Designing a minibinder against a bacterial lactoylglutathione lyase-like lyase

The binder covers a patch of strands and loops on a bacterial lactoylglutathione lyase-like lyase, where aromatic and other nonpolar side chains lie among charged ones. It is a helical minibinder of 89 residues.

Target sequence: MLVIPPRERDANRTENHRIQTPEGGNMLDHLSIPVSDLHRSRRFYEQALKPLGYEQVKDMKFAVSFGVLMGYGLSSDPGGEFWIFQGEVTSRPPVHFAFSAESRAEVDAFFAAAVAAGGEDNGQPGVRAQYHPDYYAAFVRDPDGYNIEAVFHRAP

Starting binder sequence: SKGLSPEEAAALAKVLEPLVKRMLRAMKNGDEDEVREAAEKILKATGGSRSMASMLRIFREHHGEEISKLDDAELDELAKDFVAEYLKN

The two are predicted to dock like this:
Amino acid sequence: MLVIPPRERDANRTENHRIQTPEGGNMLDHLSIPVSDLHRSRRFYEQALKPLGYEQVKDMKFAVSFGVLMGYGLSSDPGGEFWIFQGEVTSRPPVHFAFSAESRAEVDAFFAAAVAAGGEDNGQPGVRAQYHPDYYAAFVRDPDGYNIEAVFHRAP
Amino acid sequence: SKGLSPEEAAALAKVLEPLVKRMLRAMKNGDEDEVREAAEKILKATGGSRSMASMLRIFREHHGEEISKLDDAELDELAKDFVAEYLKN
């Protein structure tokens, strides 16, 4: 398929503001989870999510948020896509969620950073062909036992 | 950054701090109509800021019990810290 490059004038206008993608509106906008010890979990997620491009966005008395700021055009009003808040960890079955990675190397780095930060190995980086042939993921339990994942869906 | 000068940020803080404290006190008192009204004024004062909406949501959805335990001086400090965090880069 022929990709029509943006003209220099059009590209300059686009780059002077926010780079916009044509995705649909069906993405999960944000997630909030309770953690039993906010300071402990903040330290864990600061380290674990850094290889995936996440940074702390908001630091409030009872809650902290993380989000991906670099390369996506957020400039002046970030709230964060992933929130942890001080609260009771529910007795319901463990909640599972996954962070999108941009490469297999990011999945590997997520696993190493999360385990180094005190997370528990719950599935080393590798192909999960039972999901699909290129599904590459790693799983770690966070300080409260949440099953967290980083996943990359494309061929290497 | 919100794209505000230090003077504009300070002026906005003077507007927001009493509104946030008003919302927090209403939460403590269980006055849901007042919580909603104060939150609407906060969002209007920030031009419908997405980050402000996120910060208000986390408190309203998850921290009513923690807020109910705070005395007036602690509510005042929380309101100031909340606004300072909103205005931070």

All structures and outcomes here are computed, and none comes from an assay. Each round mutates the best design so far, called the reference, and is judged against it.

At the start, the binder's helix 3 lies against the target's M60, F62, W83 and F85 and reaches its H30. Binder helix 5 runs beside target residues K58 to K61, while the binder's K2, S49, R50 and S51 gather around the target's D77.

1. Does E66F reduce the binder's predicted affinity for the target? No, it raises it. Position 66, in helix 4, packs against the target's F62 before and after, and an aromatic ring probably suits that neighbour better than a carboxylate does. Other contacts shift too: binder I58 gains target F62 but loses F85, and binder D81 forms a salt bridge with target K61. The binder's R50 loses its salt bridge to target D29, and its H63 leaves F62. E66F is carried forward.

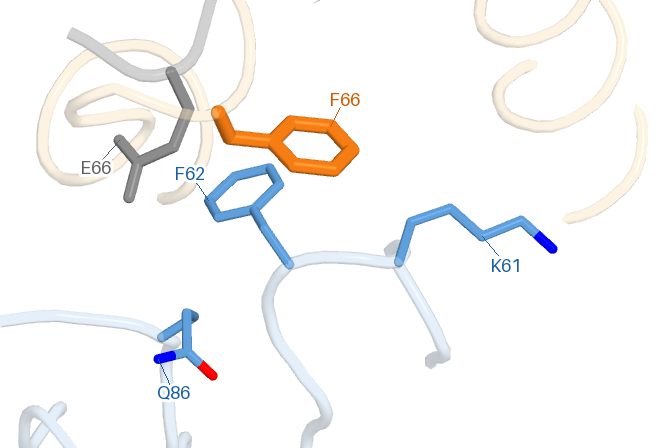
E66F beside target K61, F62 and Q86, with the old side chain gray, the new one orange and target residues blue. Throughout, dashed lines are the polar contacts of just the one model drawn; the discussion ignores those that don't recur across predictions.

2. Is predicted binding gained or reduced with R50M/Y86F? Greatly reduced, and no reliable pose emerges. In the reference, R50 in helix 3 hydrogen-bonds to the target's D77 through its backbone, while Y86 in helix 5 only grazes the target's K58 and D77. Methionine keeps the backbone, so these contacts do not explain the drop, and either mutation could be responsible. Both are discarded.

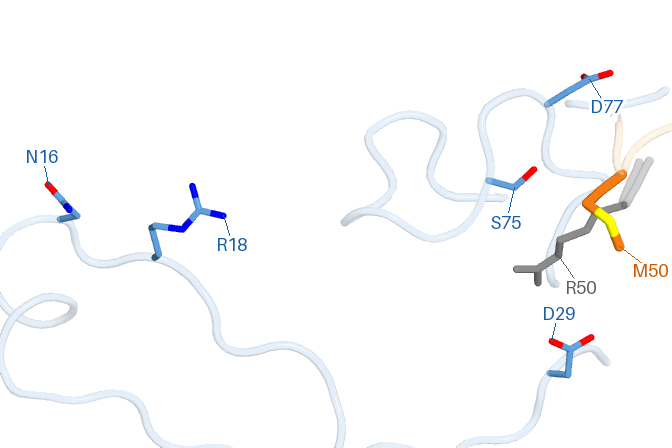
R50M with target N16, R18, D29, S75 and D77.

3. Is the E17D/F59M variant predicted to bind more tightly or more loosely than the reference? More tightly. Position 17, in helix 1, has no stable target contact with either side chain. In helix 3, M59 packs against the target's M60 and F62 just as F59 does. Binder H63 regains target F62, while binder R57 loses its hydrogen bond to target H30. A flexible methionine may fit more comfortably than a rigid ring, but neither mutation is tested alone. The pair joins the reference.

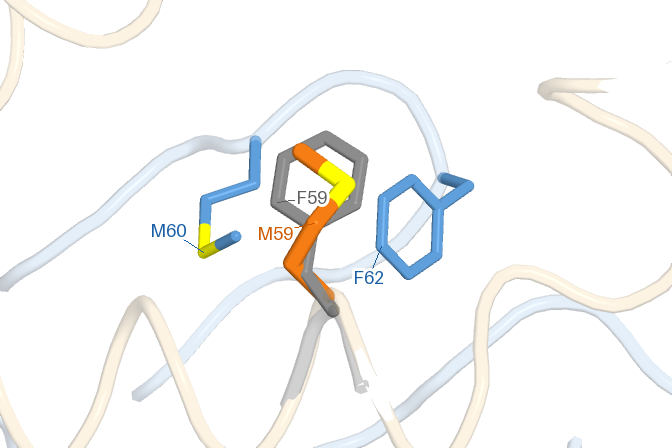
F59M with target M60 and F62.

4. Does E85K favour or disfavour binding in the model? It strongly disfavours it, leaving no dependable pose. The binder's E85, in helix 5, packs against the target's K58 and D59, with hydrogen bonds to both that involve backbone atoms. Lysine cannot accept a hydrogen bond as a carboxylate does, and it brings positive charge near K58; either could explain the loss. E85 stays.

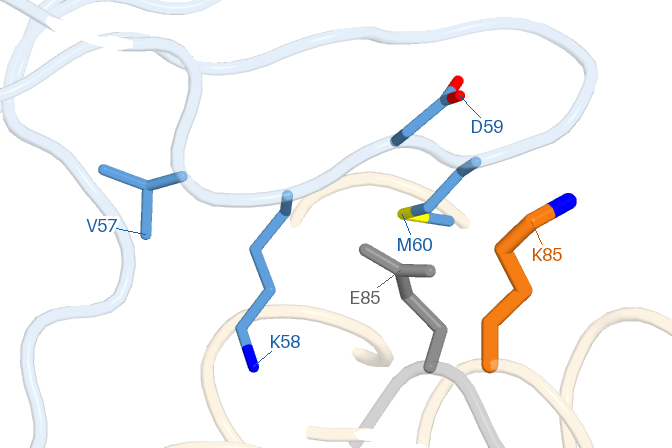
E85K with target V57, K58, D59 and M60.

5. If the reference acquires K2T, which way does predicted binding move? Downward. K2, in the binder's opening loop, forms a salt bridge with the target's D77, though it also lies near the like-charged target K58. Threonine makes no lasting contact, so the salt bridge appears to be worth more than the repulsion costs. The hydrogen bond from binder R57 to target H30 returns without rescuing the variant, and K2 is kept.

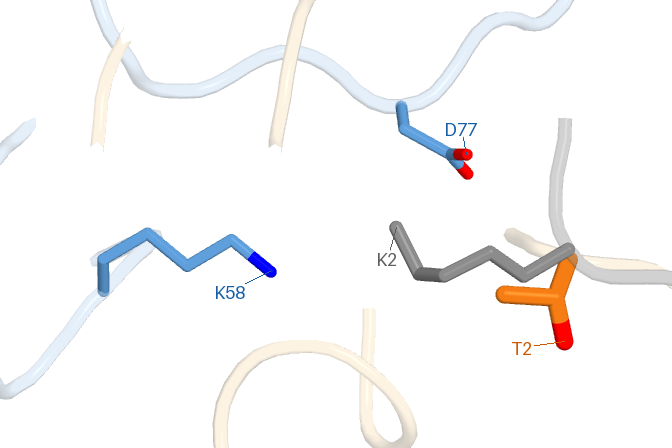
K2T with target K58 and D77.

6. Does L78D/E85M reduce the computed affinity? Yes, sharply, and the binder cannot be placed reliably. Both positions are in helix 5, where L78 only brushes the target's K61 and E85 grips its K58 and D59. Losing the carboxylate at 85 would fit round 4, but the new charge at 78 may also contribute. Neither mutation is kept.

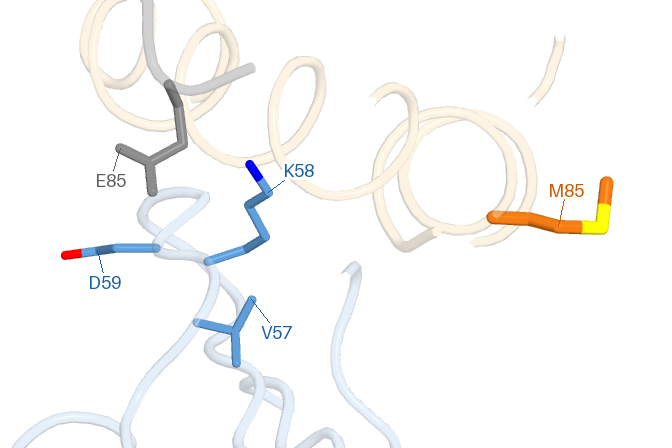
E85M with target V57, K58 and D59, the variant laid onto the earlier design's pose.

7. Does H62L lower the binder's predicted affinity? Yes, it does. The binder's H62, in helix 3, rests on the target's F85, and leucine touches both F85 and target F62. However, binder I58 and M59 both lose F62, and binder F66 loses a contact it has in the reference with target K61. Leucine seems to gain its contact at its neighbours' expense. The reference keeps H62.

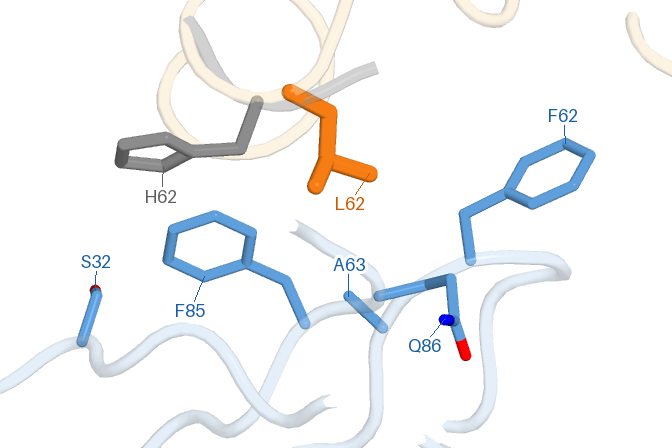
H62L with target S32, F62, A63, F85 and Q86.

8. Is modelled binding gained or reduced with R50H/I58V? Neither; it is about the same. Both positions are in helix 3. H50 retains the backbone hydrogen bond to the target's D77, and V58 packs against the target's M60, F62 and W83, as isoleucine does. The preserved contacts fit the flat result, and arginine is apparently not essential at 50. The reference is unchanged.

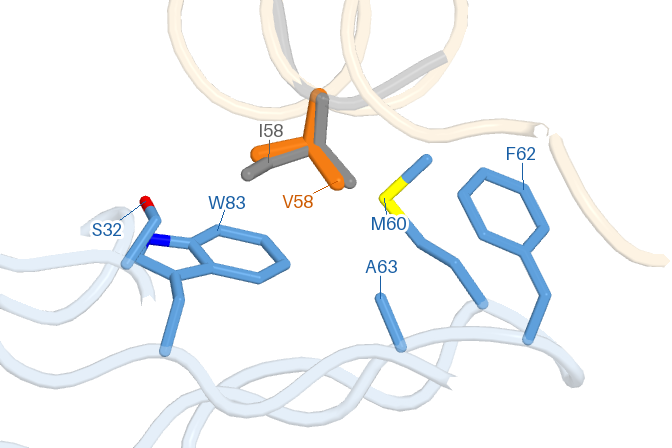
I58V with target S32, M60, F62, A63 and W83.

9. Should the F66W variant bind more tightly or more loosely than the reference? More loosely, the model predicts. F66 lies against the target's K61 and F62, whereas tryptophan keeps only F62, and binder H63 loses F62 as well. Taken with round 1, this suggests that the site welcomes a ring but accommodates the larger indole less well. F66 remains.

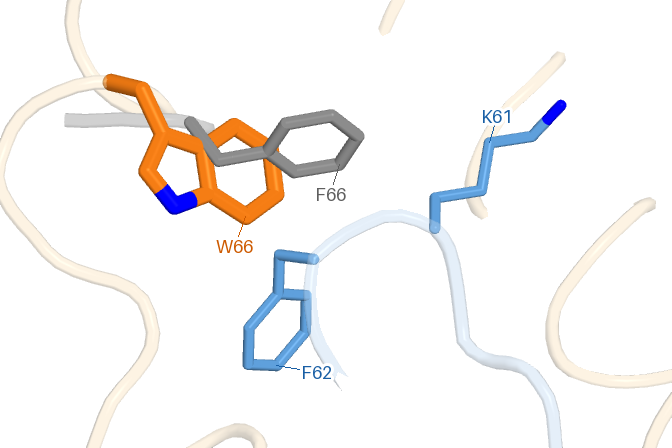
F66W with target K61 and F62.

10. Does S49T/M59Y favour or disfavour predicted binding? It disfavours it heavily, and no credible pose is found. The binder's S49, in the loop before helix 3, hydrogen-bonds to the target's D77, and its M59 packs against target M60 and F62. Threonine's extra methyl might disturb that bond, or tyrosine's hydroxyl might fit poorly among nonpolar neighbours. The two effects cannot be separated, and both mutations are dropped.

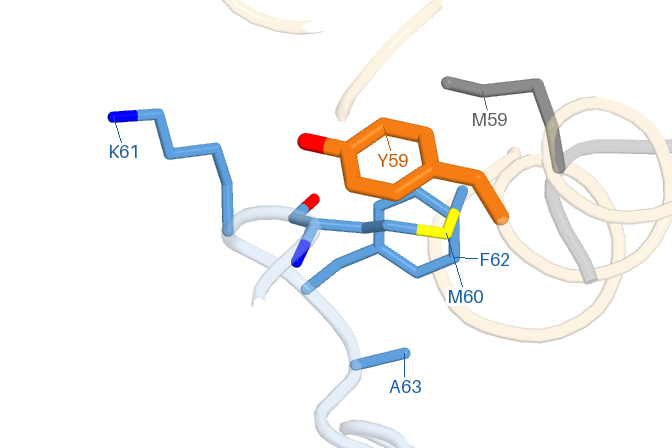
M59Y with target M60, K61, F62 and A63, the variant laid onto the earlier design's pose.

11. Suppose the reference acquires K2I: which way is binding expected to move? Down. Isoleucine gives up the salt bridge with the target's D77 and merely skims the target's S76. Polar and nonpolar replacements have now both fallen short, which points to the value of lysine's charge and reach. K2 stays.

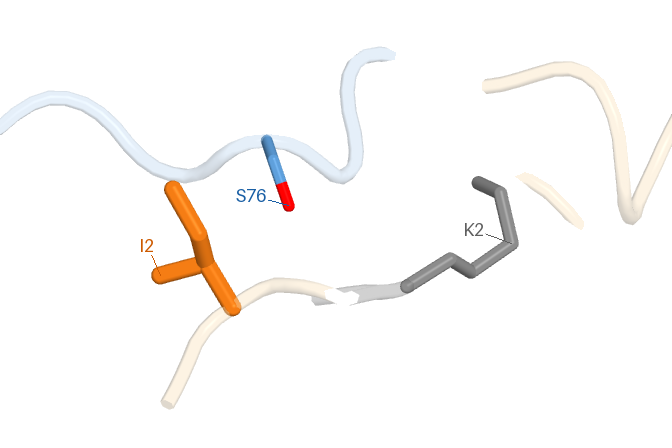
K2I with target S76, the old binder laid onto the new pose.

12. Does I58W reduce the modelled affinity? Yes, severely, with no trustworthy pose remaining. The binder's I58 nestles among the target's M60, F62 and W83. Valine is tolerated here in round 8, so the likely problem is bulk: an indole may be too large to let helix 3 settle against the target. I58 is retained.

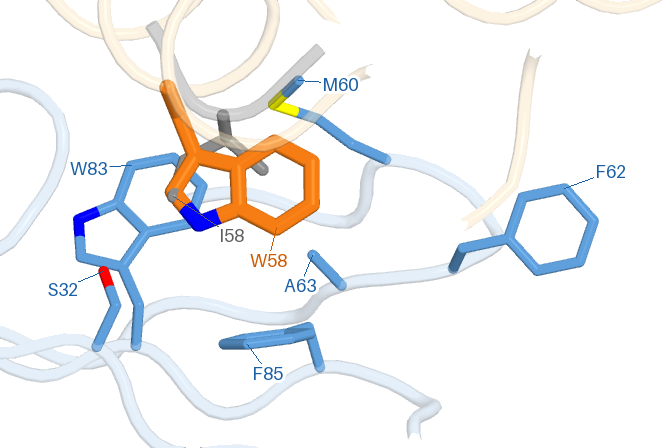
I58W with target S32, M60, F62, A63, W83 and F85.

13. Does I58V alone reduce predicted affinity? No, it leaves it about as it is. Valine again touches the target's M60, F62 and W83, so isoleucine's extra carbon seems dispensable. This also implies that R50H has little effect in round 8. The bond between binder R57 and target H30 reappears, as it does in the weaker variants of rounds 5, 7 and 9, so by itself it is a poor guide. The reference keeps I58.

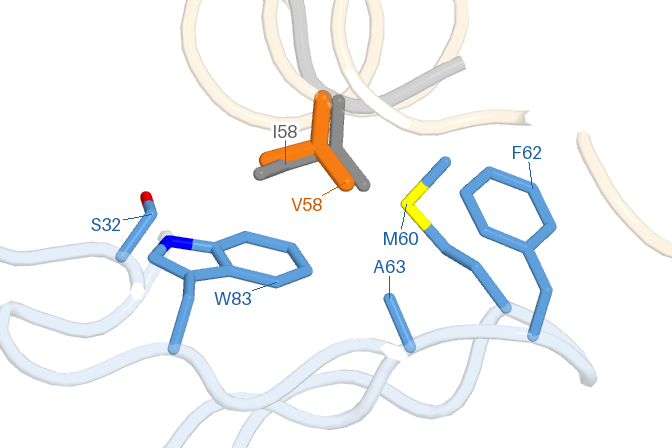
I58V on its own, with target S32, M60, F62, A63 and W83.

14. Is computed binding gained or reduced with L78Y? Gained. Leucine in helix 5 hardly reaches the target's K61, whereas tyrosine packs against it and hydrogen-bonds to the backbone of target M60. The ring can lie along lysine's nonpolar stem while the hydroxyl finds a polar partner, which plausibly explains the gain. Binder R57 also hydrogen-bonds to target H30 again. L78Y enters the reference.

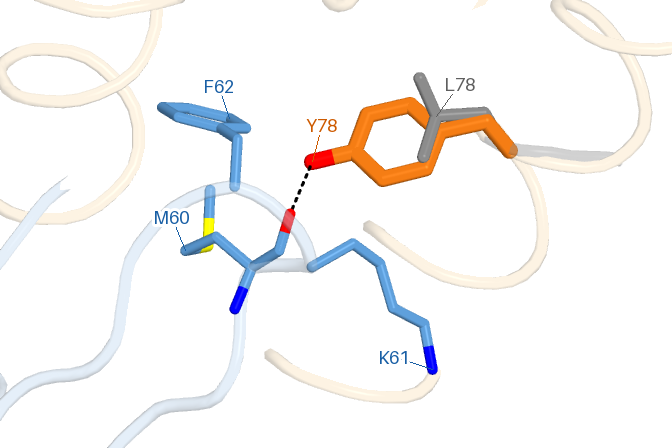
L78Y with target M60, K61 and F62.

15. Is the R57K variant expected to bind more tightly or more loosely than the reference? Much more loosely. R57, in helix 3, both packs against and hydrogen-bonds to the target's H30, while lysine scarcely touches it. The charge is unchanged, so arginine's reach and flat guanidinium group probably matter. The hydrogen bond is unlikely to be the whole reason, since the design from round 3 manages without it. R57 stays.

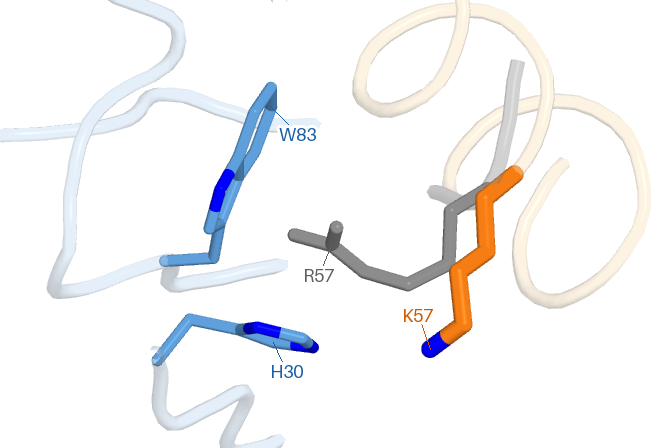
R57K with target H30 and W83.

16. Does M59Q/Y78L favour or disfavour modelled binding? It disfavours it by a wide margin. M59 packs against the target's F62 in the reference, but glutamine makes only glancing contact with target M60. L78 still touches target K61 but cannot hydrogen-bond to the M60 backbone. Binder F66 also loses K61, and binder E85 loses its backbone hydrogen bond with target K58. Undoing round 14 probably explains part of the drop, and a polar residue at 59 may add to it. Neither mutation is kept.

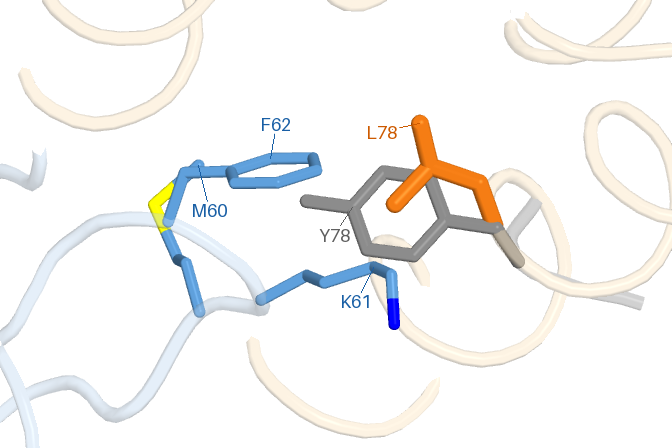
Y78L with target M60, K61 and F62.

The best design overall is that of round 14, carrying E17D/F59M/E66F/L78Y. It is predicted to bind far better than the starting binder, and its interface is modelled with confidence.

Final binder sequence: SKGLSPEEAAALAKVLDPLVKRMLRAMKNGDEDEVREAAEKILKATGGSRSMASMLRIMREHHGEFISKLDDAELDEYAKDFVAEYLKN

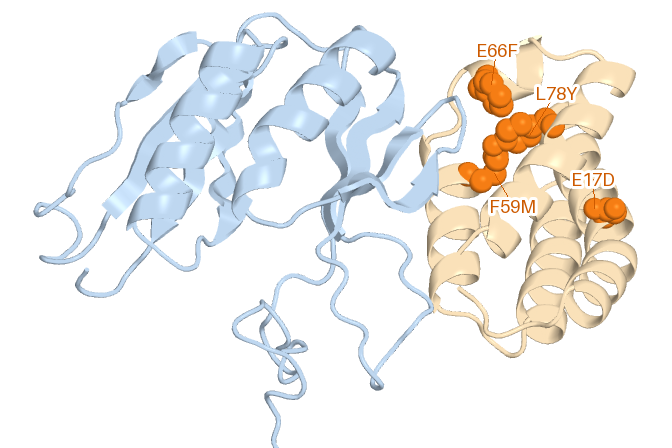
The whole final complex, with the target pale blue, the binder pale orange and the side chains that differ from the start as orange spheres.

The predictions favour closely fitted nonpolar side chains over the target's M60, F62 and W83. On the binder, that means isoleucine or valine at 58, phenylalanine at 66 and probably methionine at 59, with M55 and F82 also covering target M60. Histidine is preferred to leucine at binder position 62, against target F85, and tyrosine at 78 supplies both packing on target K61 and a bond to the M60 backbone.

Around this core, the predictions favour specific polar partners: binder K2 for target D77, supported by hydrogen bonds from positions 49 to 51; binder R57 for target H30; and binder E85 for target K58 and D59. They argue against tryptophan at 58 or 66, uncharged replacements at 2, and lysine at 57 or 85. Polar groups at 59 also look risky, although that evidence comes only from paired mutations.